# Substitutions in a minibinder against an AlpA family regulator

The target is an AlpA family phage regulatory protein from Pseudomonas.

Target sequence: MNHSTNAPIVFLALPEVKRRTGMGTTYIYTEMNAGRFPKAVRVGKRATRWIEAEVDHWCQQRIDASRPMEPEEQAA

Starting binder sequence: MSRSERIFNGVIRRIEDNNMTLDQALELIKSVLEKMSPEERRELKAFLKRELKRLEAQADFFAEENDLRLFVIHAMIQMLTEMEAANQ

Here is the predicted structure of the unmutated complex.
């Protein structure tokens, strides 16, 4: 069976990061450089990419932060 | 070529020529900005915002050759903004 359950590392270019996060270019870079979004890696002389698993994890963290388990968090 | 543009292009060239990681690039950027006067920093920030708008308007905005320029622009704007806040 050659269709593996092991996920390969997937690199995302900026357009794909935008599509997955719904964020604009400036917001992505601002949050990345402030340490609040996954840091890109250089994959060539000028090319930078994001790691899919890291972006997906960040998205889940943002979902959790935006949907507190109870309303009292929003009131405080 | 303005002084701001010269500084910006010089940083890009140094990152490329030395094959810097993005962490190394951030350290270089910080050191360059720390040596600038407040007036030079304000002028550079204005240049960077204009350059970003120019790049965003280009059909080839997402070409791989623009990736480093976009990184440096956003890193510089962020650091300059933080430096302004620290001096207020």
């Amino acid at each position: 069976m050659n269709h593996s359950t092991n996920a390969p590392i997937v690199f995302l270019a900026l357009p794909e990061v935008k599509r997955r996060t719904g964020m604009g270019t400036t917001y992505i870079y601002t949050e990345m450089n402030a340490g609040r979004f996954p840091k890109a890696v250089r994959v060539g002389k000028r090319a930078t990419r994001w790691i899919e698993a890291e972006v997906d994890h960040w998205c889940q963290q943002r979902i959790d932060a935006s949907r507190p388990m109870e309303p009292e968090e929003q009131a405080a | 070529m303005s002084r701001s543009e010269r500084i910006f292009n010089g940083v890009i060239r140094r990152i490329e020529d030395n094959n810097m990681t993005l962490d190394q690039a951030l350290e270089l950027i910080k050191s360059v900005l720390e040596k600038m006067s407040p007036e030079e920093r304000r002028e550079l920030k204005a240049f960077l915002k204009r350059e970003l708008k120019r790049l965003e308007a280009q059909a080839d905005f997402f070409a791989e050759e623009n990736d480093l320029r976009l990184f440096v622009i956003h890193a510089m704007i962020q650091m300059l903004t933080e430096m302004e806040a620290a001096n207020q």

All structures and binding effects described here come from computational prediction, and none has been measured.

## 1. Asp23Ser

Asp23Ser, in the binder's second helix, is predicted to be strongly deleterious. Aspartate forms a salt bridge with target Lys39, whereas the serine mutant cannot be placed on the target with confidence. Losing a negative charge near this basic loop may be responsible. The starting design remains the baseline.

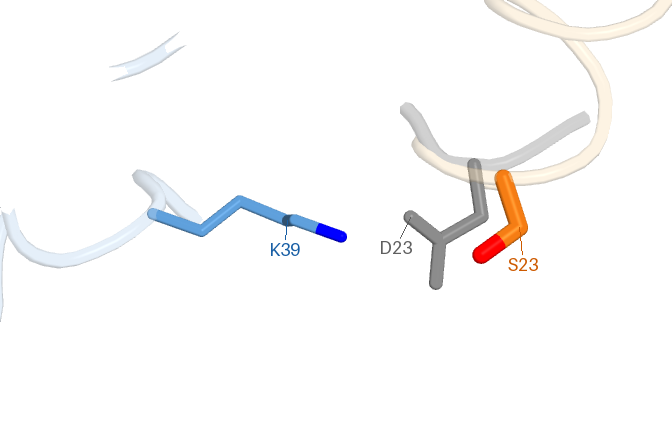
Asp23Ser overlaid on the earlier pose near Lys39, with the old side chain gray, the new one orange and target residues blue. Here and below, any dashes link polar atoms that lie close in one sampled model; the text follows the consensus of the predictions, so the two can differ.

## 2. Glu65Pro

The prediction for Glu65Pro, in the fourth helix, is strongly deleterious. Glutamate only grazes target Arg46, yet the mutant has no reliable bound arrangement. Proline removes a charge near that arginine and lacks the backbone NH used in helical hydrogen bonding; either could matter.

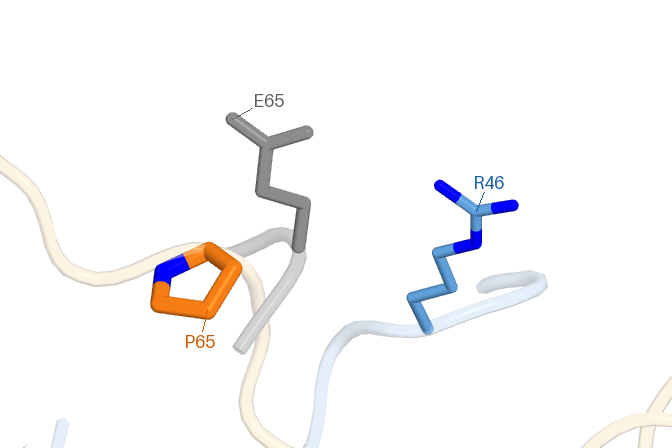
Glu65Pro overlaid on the earlier pose, beside target Arg46.

## 3. Gln78Phe

Gln78Phe, further along the fourth helix, is predicted to be strongly beneficial. Glutamine brushes target Thr30 and Ala34, while phenylalanine packs against Asn33 and Ala34. The flat, nonpolar ring probably covers this helical surface better, even though binder Leu22 loses contact with target Thr48. This mutant becomes the baseline.

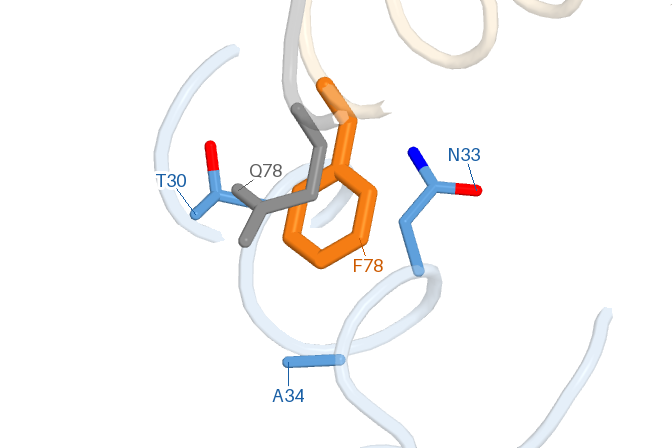
Gln78Phe with target Thr30, Asn33 and Ala34.

## 4. His74Pro

A strongly deleterious effect is predicted for His74Pro. Histidine rests against target Thr26 and Tyr29, and with proline no dependable complex emerges. The substitution removes that ring and may also kink the fourth helix, which carries much of the interface.

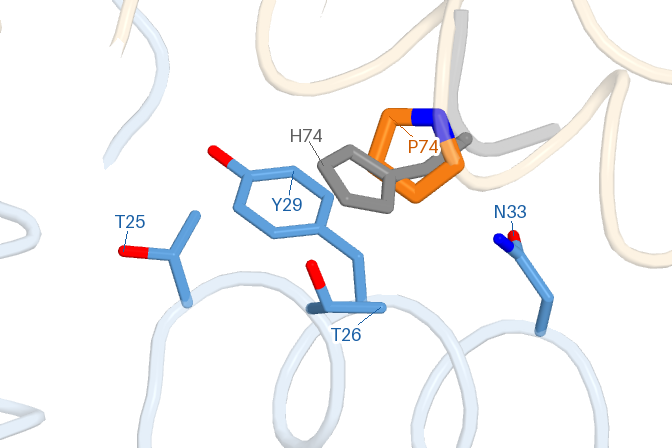
His74Pro with target Thr25, Thr26, Tyr29 and Asn33.

## 5. Leu70Phe

Leu70Phe, also in the fourth helix, is predicted to be deleterious. Both side chains pack against target Tyr29, but in the mutant, binder Phe62 loses its contacts with target Pro15 and Lys18. The bulkier ring may shift the binder enough to disturb that nearby patch.

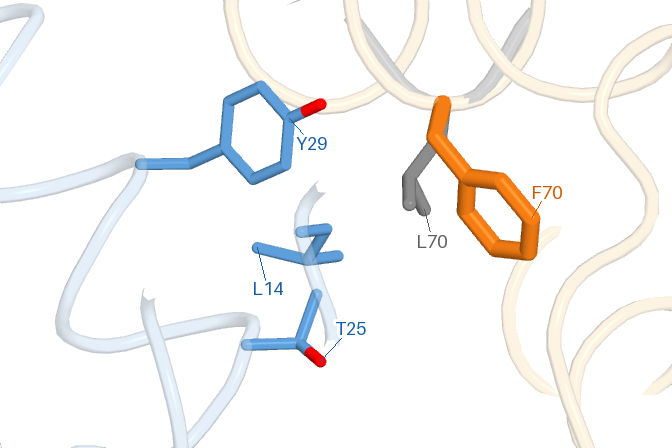
Leu70Phe with target Leu14, Thr25 and Tyr29.

## 6. Leu22Ser

In the second helix, Leu22Ser is predicted to be neutral. Leucine lies against target Ala40, Val41 and Arg42; serine instead hydrogen bonds to the Ala40 backbone. Binder Ile15 also loses its backbone hydrogen bond to Arg42. The new polar contact may offset these losses, but the baseline keeps leucine.

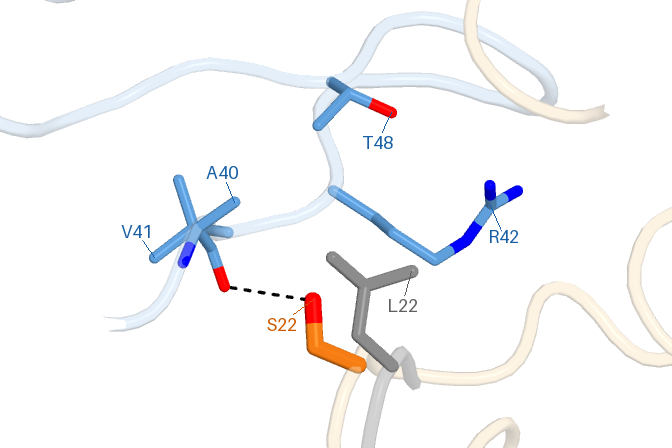
Leu22Ser with target Ala40, Val41, Arg42 and Thr48.

## 7. Phe78Met

Phe78Met is predicted to be strongly deleterious. Methionine keeps the contact with target Asn33 but loses Ala34. Elsewhere, binder Leu22 trades target Val41 for Thr48, and binder Asp67 stops packing against Thr48. A flexible chain seems a poor stand-in for the ring, despite being nonpolar.

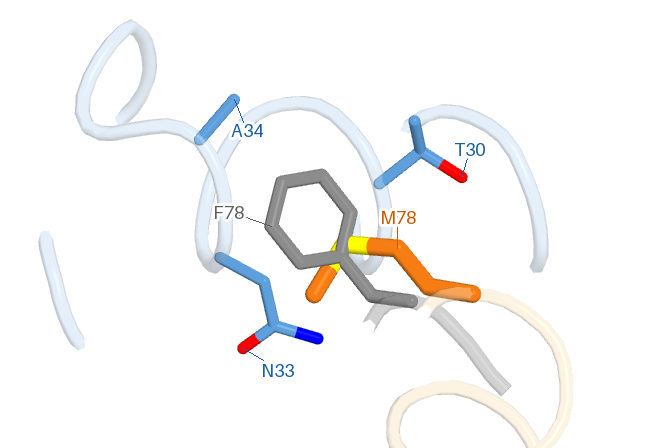
Phe78Met with target Thr30, Asn33 and Ala34.

## 8. Gln58Ser

For Gln58Ser, in a binder loop, the predicted effect is beneficial. Neither residue makes lasting contact with the target, but binder Leu22 now packs against target Thr48, and binder Leu68 against target Arg46. The effect is presumably indirect, perhaps through how the loop positions the fourth helix. Ser58 joins the baseline.

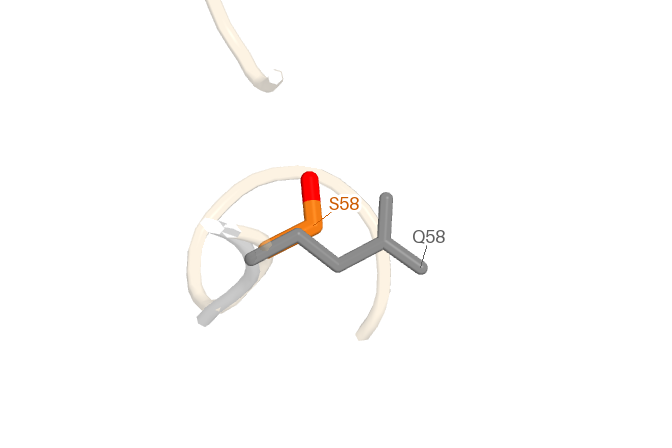
Gln58Ser, with no target residue close enough to draw.

## 9. Ile15Lys

Ile15Lys, in the first helix, is predicted to be strongly deleterious. The isoleucine backbone hydrogen bonds to target Arg42, whereas lysine brings a positive charge close to that arginine. Binder Asn19 gains hydrogen bonds to Arg42, and binder Leu22 loses target Thr48. Charge repulsion probably outweighs the new bonds.

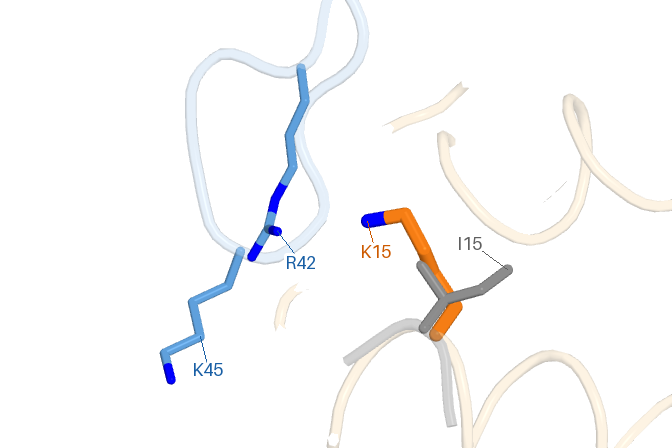
Ile15Lys with target Arg42 and Lys45.

## 10. Glu65Gln

Glu65Gln is predicted to have a strongly deleterious effect. Glutamine skims target Arg46 just as glutamate does, but binder Glu64 loses its salt bridge to target Arg49, and binder Leu68 no longer packs against Arg46. Because glutamine preserves size and suits a helix, the missing charge is the likeliest cause, and one shared with proline.

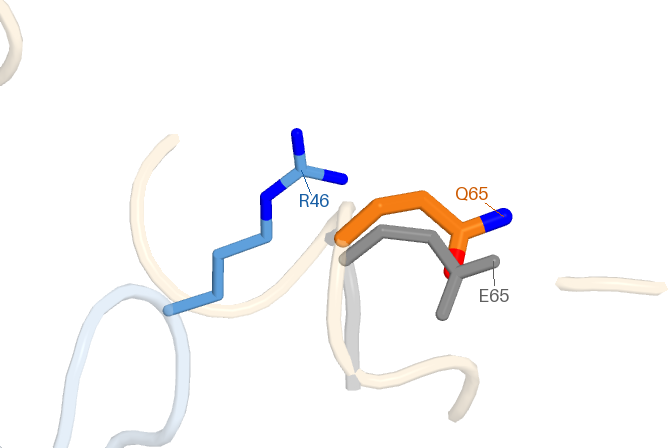
Glu65Gln beside target Arg46.

## 11. Phe78His

With Phe78His, the prediction is strongly deleterious. Histidine retains packing against target Asn33 and Ala34 and adds a hydrogen bond to the Asn33 backbone. However, binder Leu22 and Leu68 lose their packing against target Thr48 and Arg46, respectively. The local contacts do not explain the result, though a polar ring may be costlier to bury.

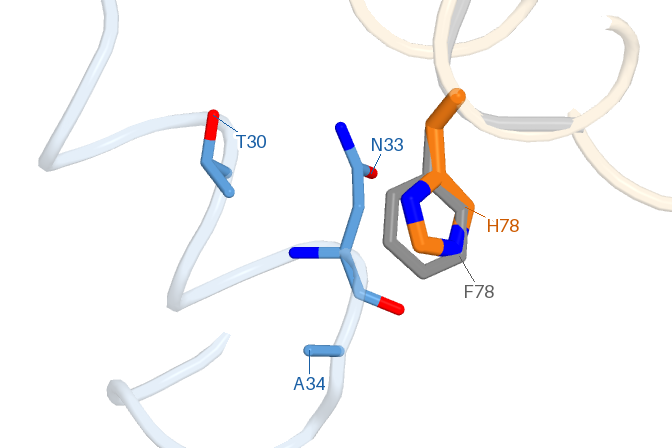
Phe78His with target Thr30, Asn33 and Ala34.

## 12. Leu26Asn and Phe47Trp

Together, Leu26Asn in the second helix and Phe47Trp in the third are predicted to be beneficial. Leucine lightly touches target Asn33, while asparagine has no persistent partner on the target, and neither does either aromatic residue at binder position 47. The contacts leave the gain unexplained, and neither substitution can be credited alone. Both enter the baseline.

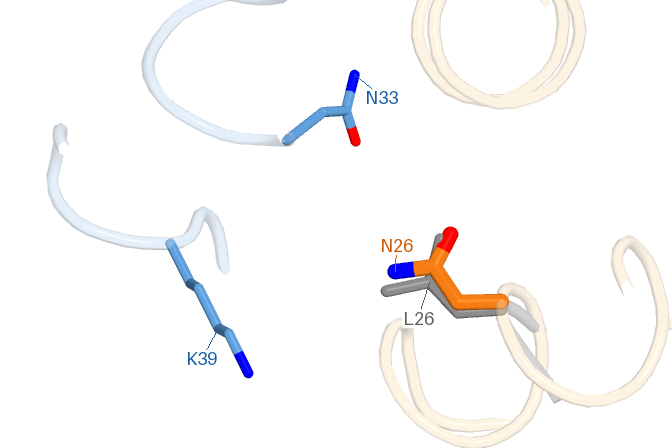
Leu26Asn with target Asn33 and Lys39.

## 13. Glu16Asn and Asp67Leu

The pairing of Glu16Asn in the first helix with Asp67Leu in the fourth is predicted to be strongly deleterious. Glu16 packs against target Lys45 and Arg46 and forms a salt bridge with the latter; asparagine instead hydrogen bonds to Arg42. Asp67 packs against target Ala47 and Thr48, hydrogen bonds to the Thr48 backbone and pairs with Arg49; leucine only packs against Leu14.

Binder Leu68 also loses its packing and backbone hydrogen bond with target Arg46, and binder Leu22 loses target Thr48. Removing acidic partners from this basic loop is a plausible cause, but the two effects cannot be separated.

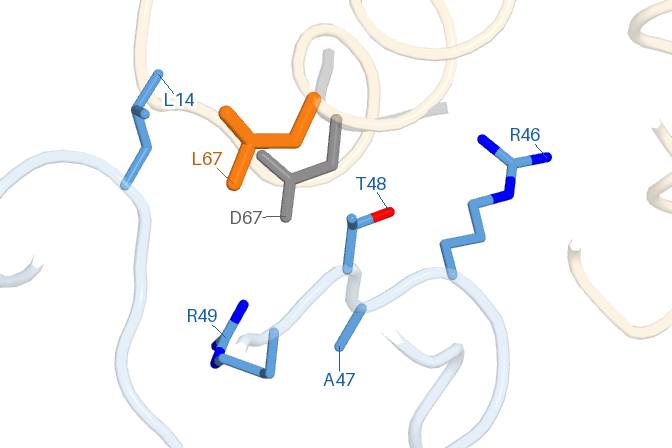
Asp67Leu with target Leu14, Arg46, Ala47, Thr48 and Arg49.

## 14. Asp23Glu

Asp23Glu is predicted to be neutral. The longer glutamate loses the salt bridge to target Lys39 and finds no stable replacement. Set beside the serine mutant, this suggests that negative charge here matters more than the particular ion pair. The baseline retains aspartate.

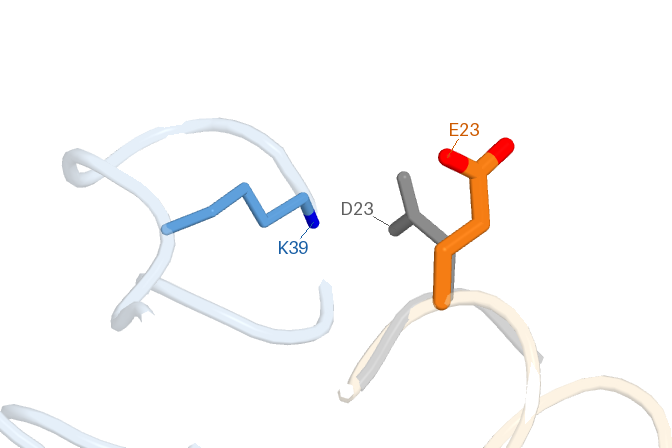
Asp23Glu near target Lys39.

## 15. Met20Tyr

A neutral effect is predicted for Met20Tyr, in the loop between the first two helices. Both residues hydrogen bond to target Arg42 through their backbone, which probably explains why the side chain makes little difference.

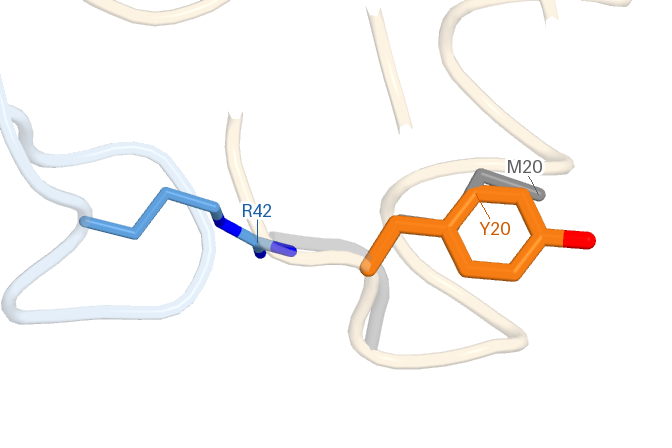
Met20Tyr beside target Arg42.

## 16. Met20Val

Met20Val is predicted to be neutral. The backbone hydrogen bond to target Arg42 persists with the short, branched valine, suggesting that this position tolerates quite different shapes. Methionine stays in the baseline.

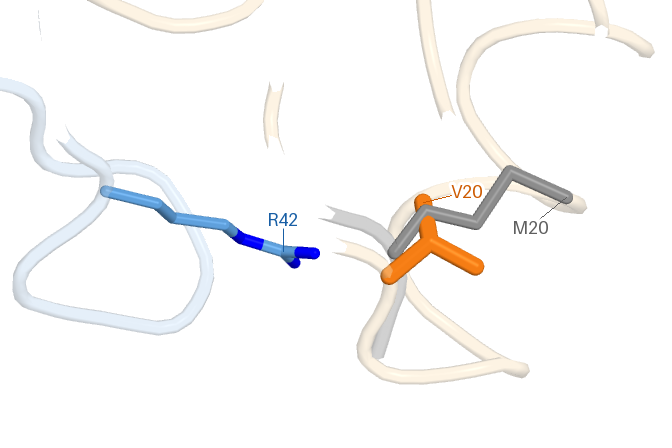
Met20Val beside target Arg42.

## 17. Glu16Gln

On its own, Glu16Gln is predicted to be deleterious. Glutamine gives up the Arg46 salt bridge and the packing against target Lys45 and Arg46, merely brushing Arg42. Binder Leu22 and Leu68 also lose their packing against target Thr48 and Arg46. Since the side chain barely changes size, the charge appears to be what holds it in place.

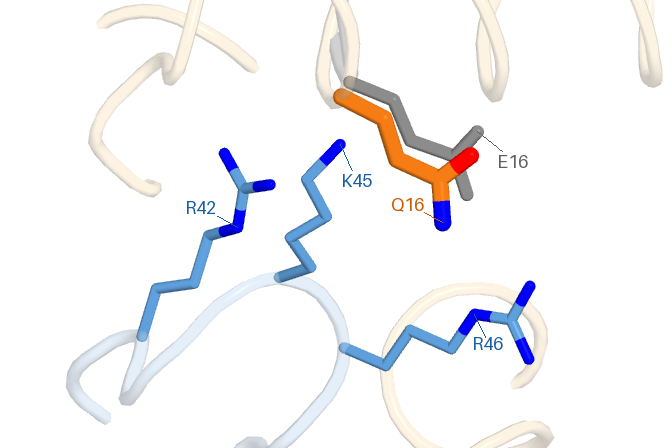
Glu16Gln with target Arg42, Lys45 and Arg46.

## 18. Phe78Ser

The predicted effect of Phe78Ser is deleterious. Serine touches target Asn33 but not Ala34, while the backbone of binder His74 gains a hydrogen bond to Asn33. That bond may soften the loss. Serine costs less than methionine or histidine did against earlier baselines, so size alone does not explain the preference for phenylalanine.

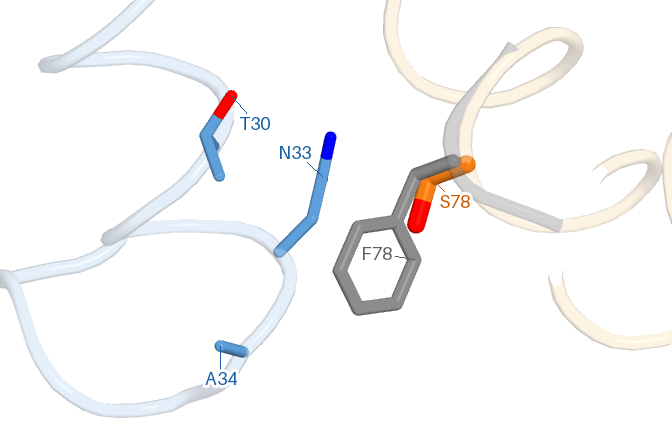
Phe78Ser with target Thr30, Asn33 and Ala34.

## 19. Asn19Asp and Glu64Arg

Combining Asn19Asp, in a loop, with Glu64Arg, in the fourth helix, is predicted to be strongly deleterious. Aspartate turns a glancing contact with target Arg42 into a salt bridge. Arginine loses glutamate's packing against target Ala47 and its salt bridge with Arg49, and only grazes Arg46. Binder Phe62 also loses target Leu14. The charge reversal could outweigh the new ion pair, although neither substitution is tested alone.

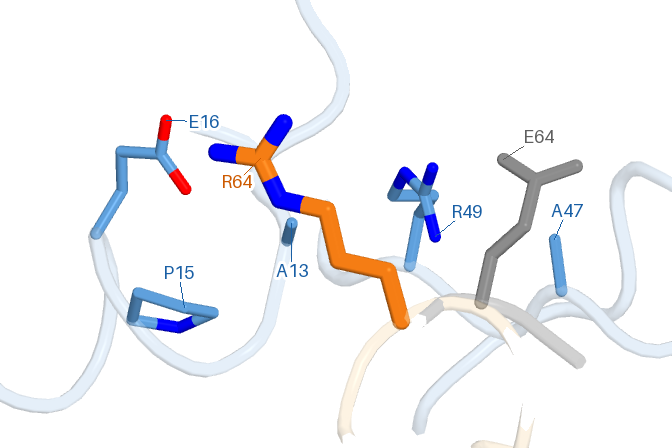
Glu64Arg with target Ala13, Pro15, Glu16, Ala47 and Arg49.

## The resulting design

The best design overall is mutant 12, which carries Leu26Asn, Phe47Trp, Gln58Ser and Gln78Phe. It is predicted to bind much better than the starting design, and its interface is modelled with confidence.

Final binder sequence: MSRSERIFNGVIRRIEDNNMTLDQANELIKSVLEKMSPEERRELKAWLKRELKRLEASADFFAEENDLRLFVIHAMIFMLTEMEAANQ

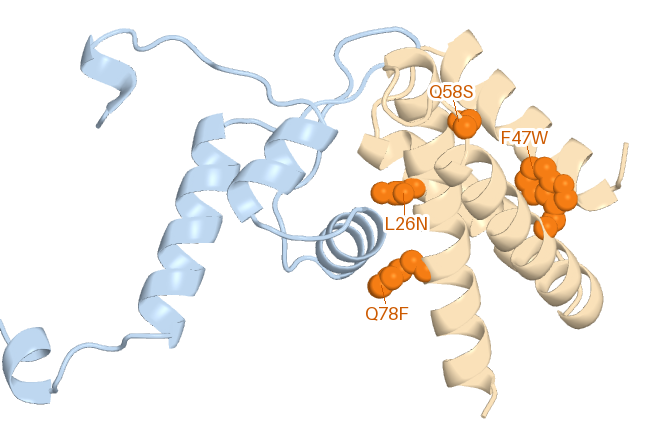
The final complex, with the target pale blue, the binder pale orange and side chains that differ from the start as orange spheres.

## What this target wants from a binder

The predictions favor acidic side chains facing the target's basic loop, from Lys39 to Arg49. Binder Glu16 pairs with target Arg46, and binder Glu64 and Asp67 with target Arg49, although the last two are changed only in double mutants. Glu65 is favored despite its slight contact, and position 23 accepts either aspartate or glutamate. The backbones of binder Ile15, Met20 and Leu68 add hydrogen bonds to this loop.

Against the target's helices, the predictions favor close packing from the binder's fourth helix: Leu70 on Tyr29, Phe71 on Tyr29 and Met32, His74 on Thr26 and Tyr29, and Phe78 on Asn33 and Ala34. Binder Phe62 covers target Leu14 and Pro15; like Phe71, it is never varied. Position 78 does best with phenylalanine's nonpolar ring, while position 70 prefers leucine. Binder positions 20 and 22 tolerate the alternatives tried, and Ser58 and the Asn26–Trp47 combination appear to help indirectly.

The predictions argue against removing negative charge or adding positive charge near the basic loop, placing proline in the fourth helix, and replacing Phe78 with a flexible or polar residue, even one that adds a hydrogen bond.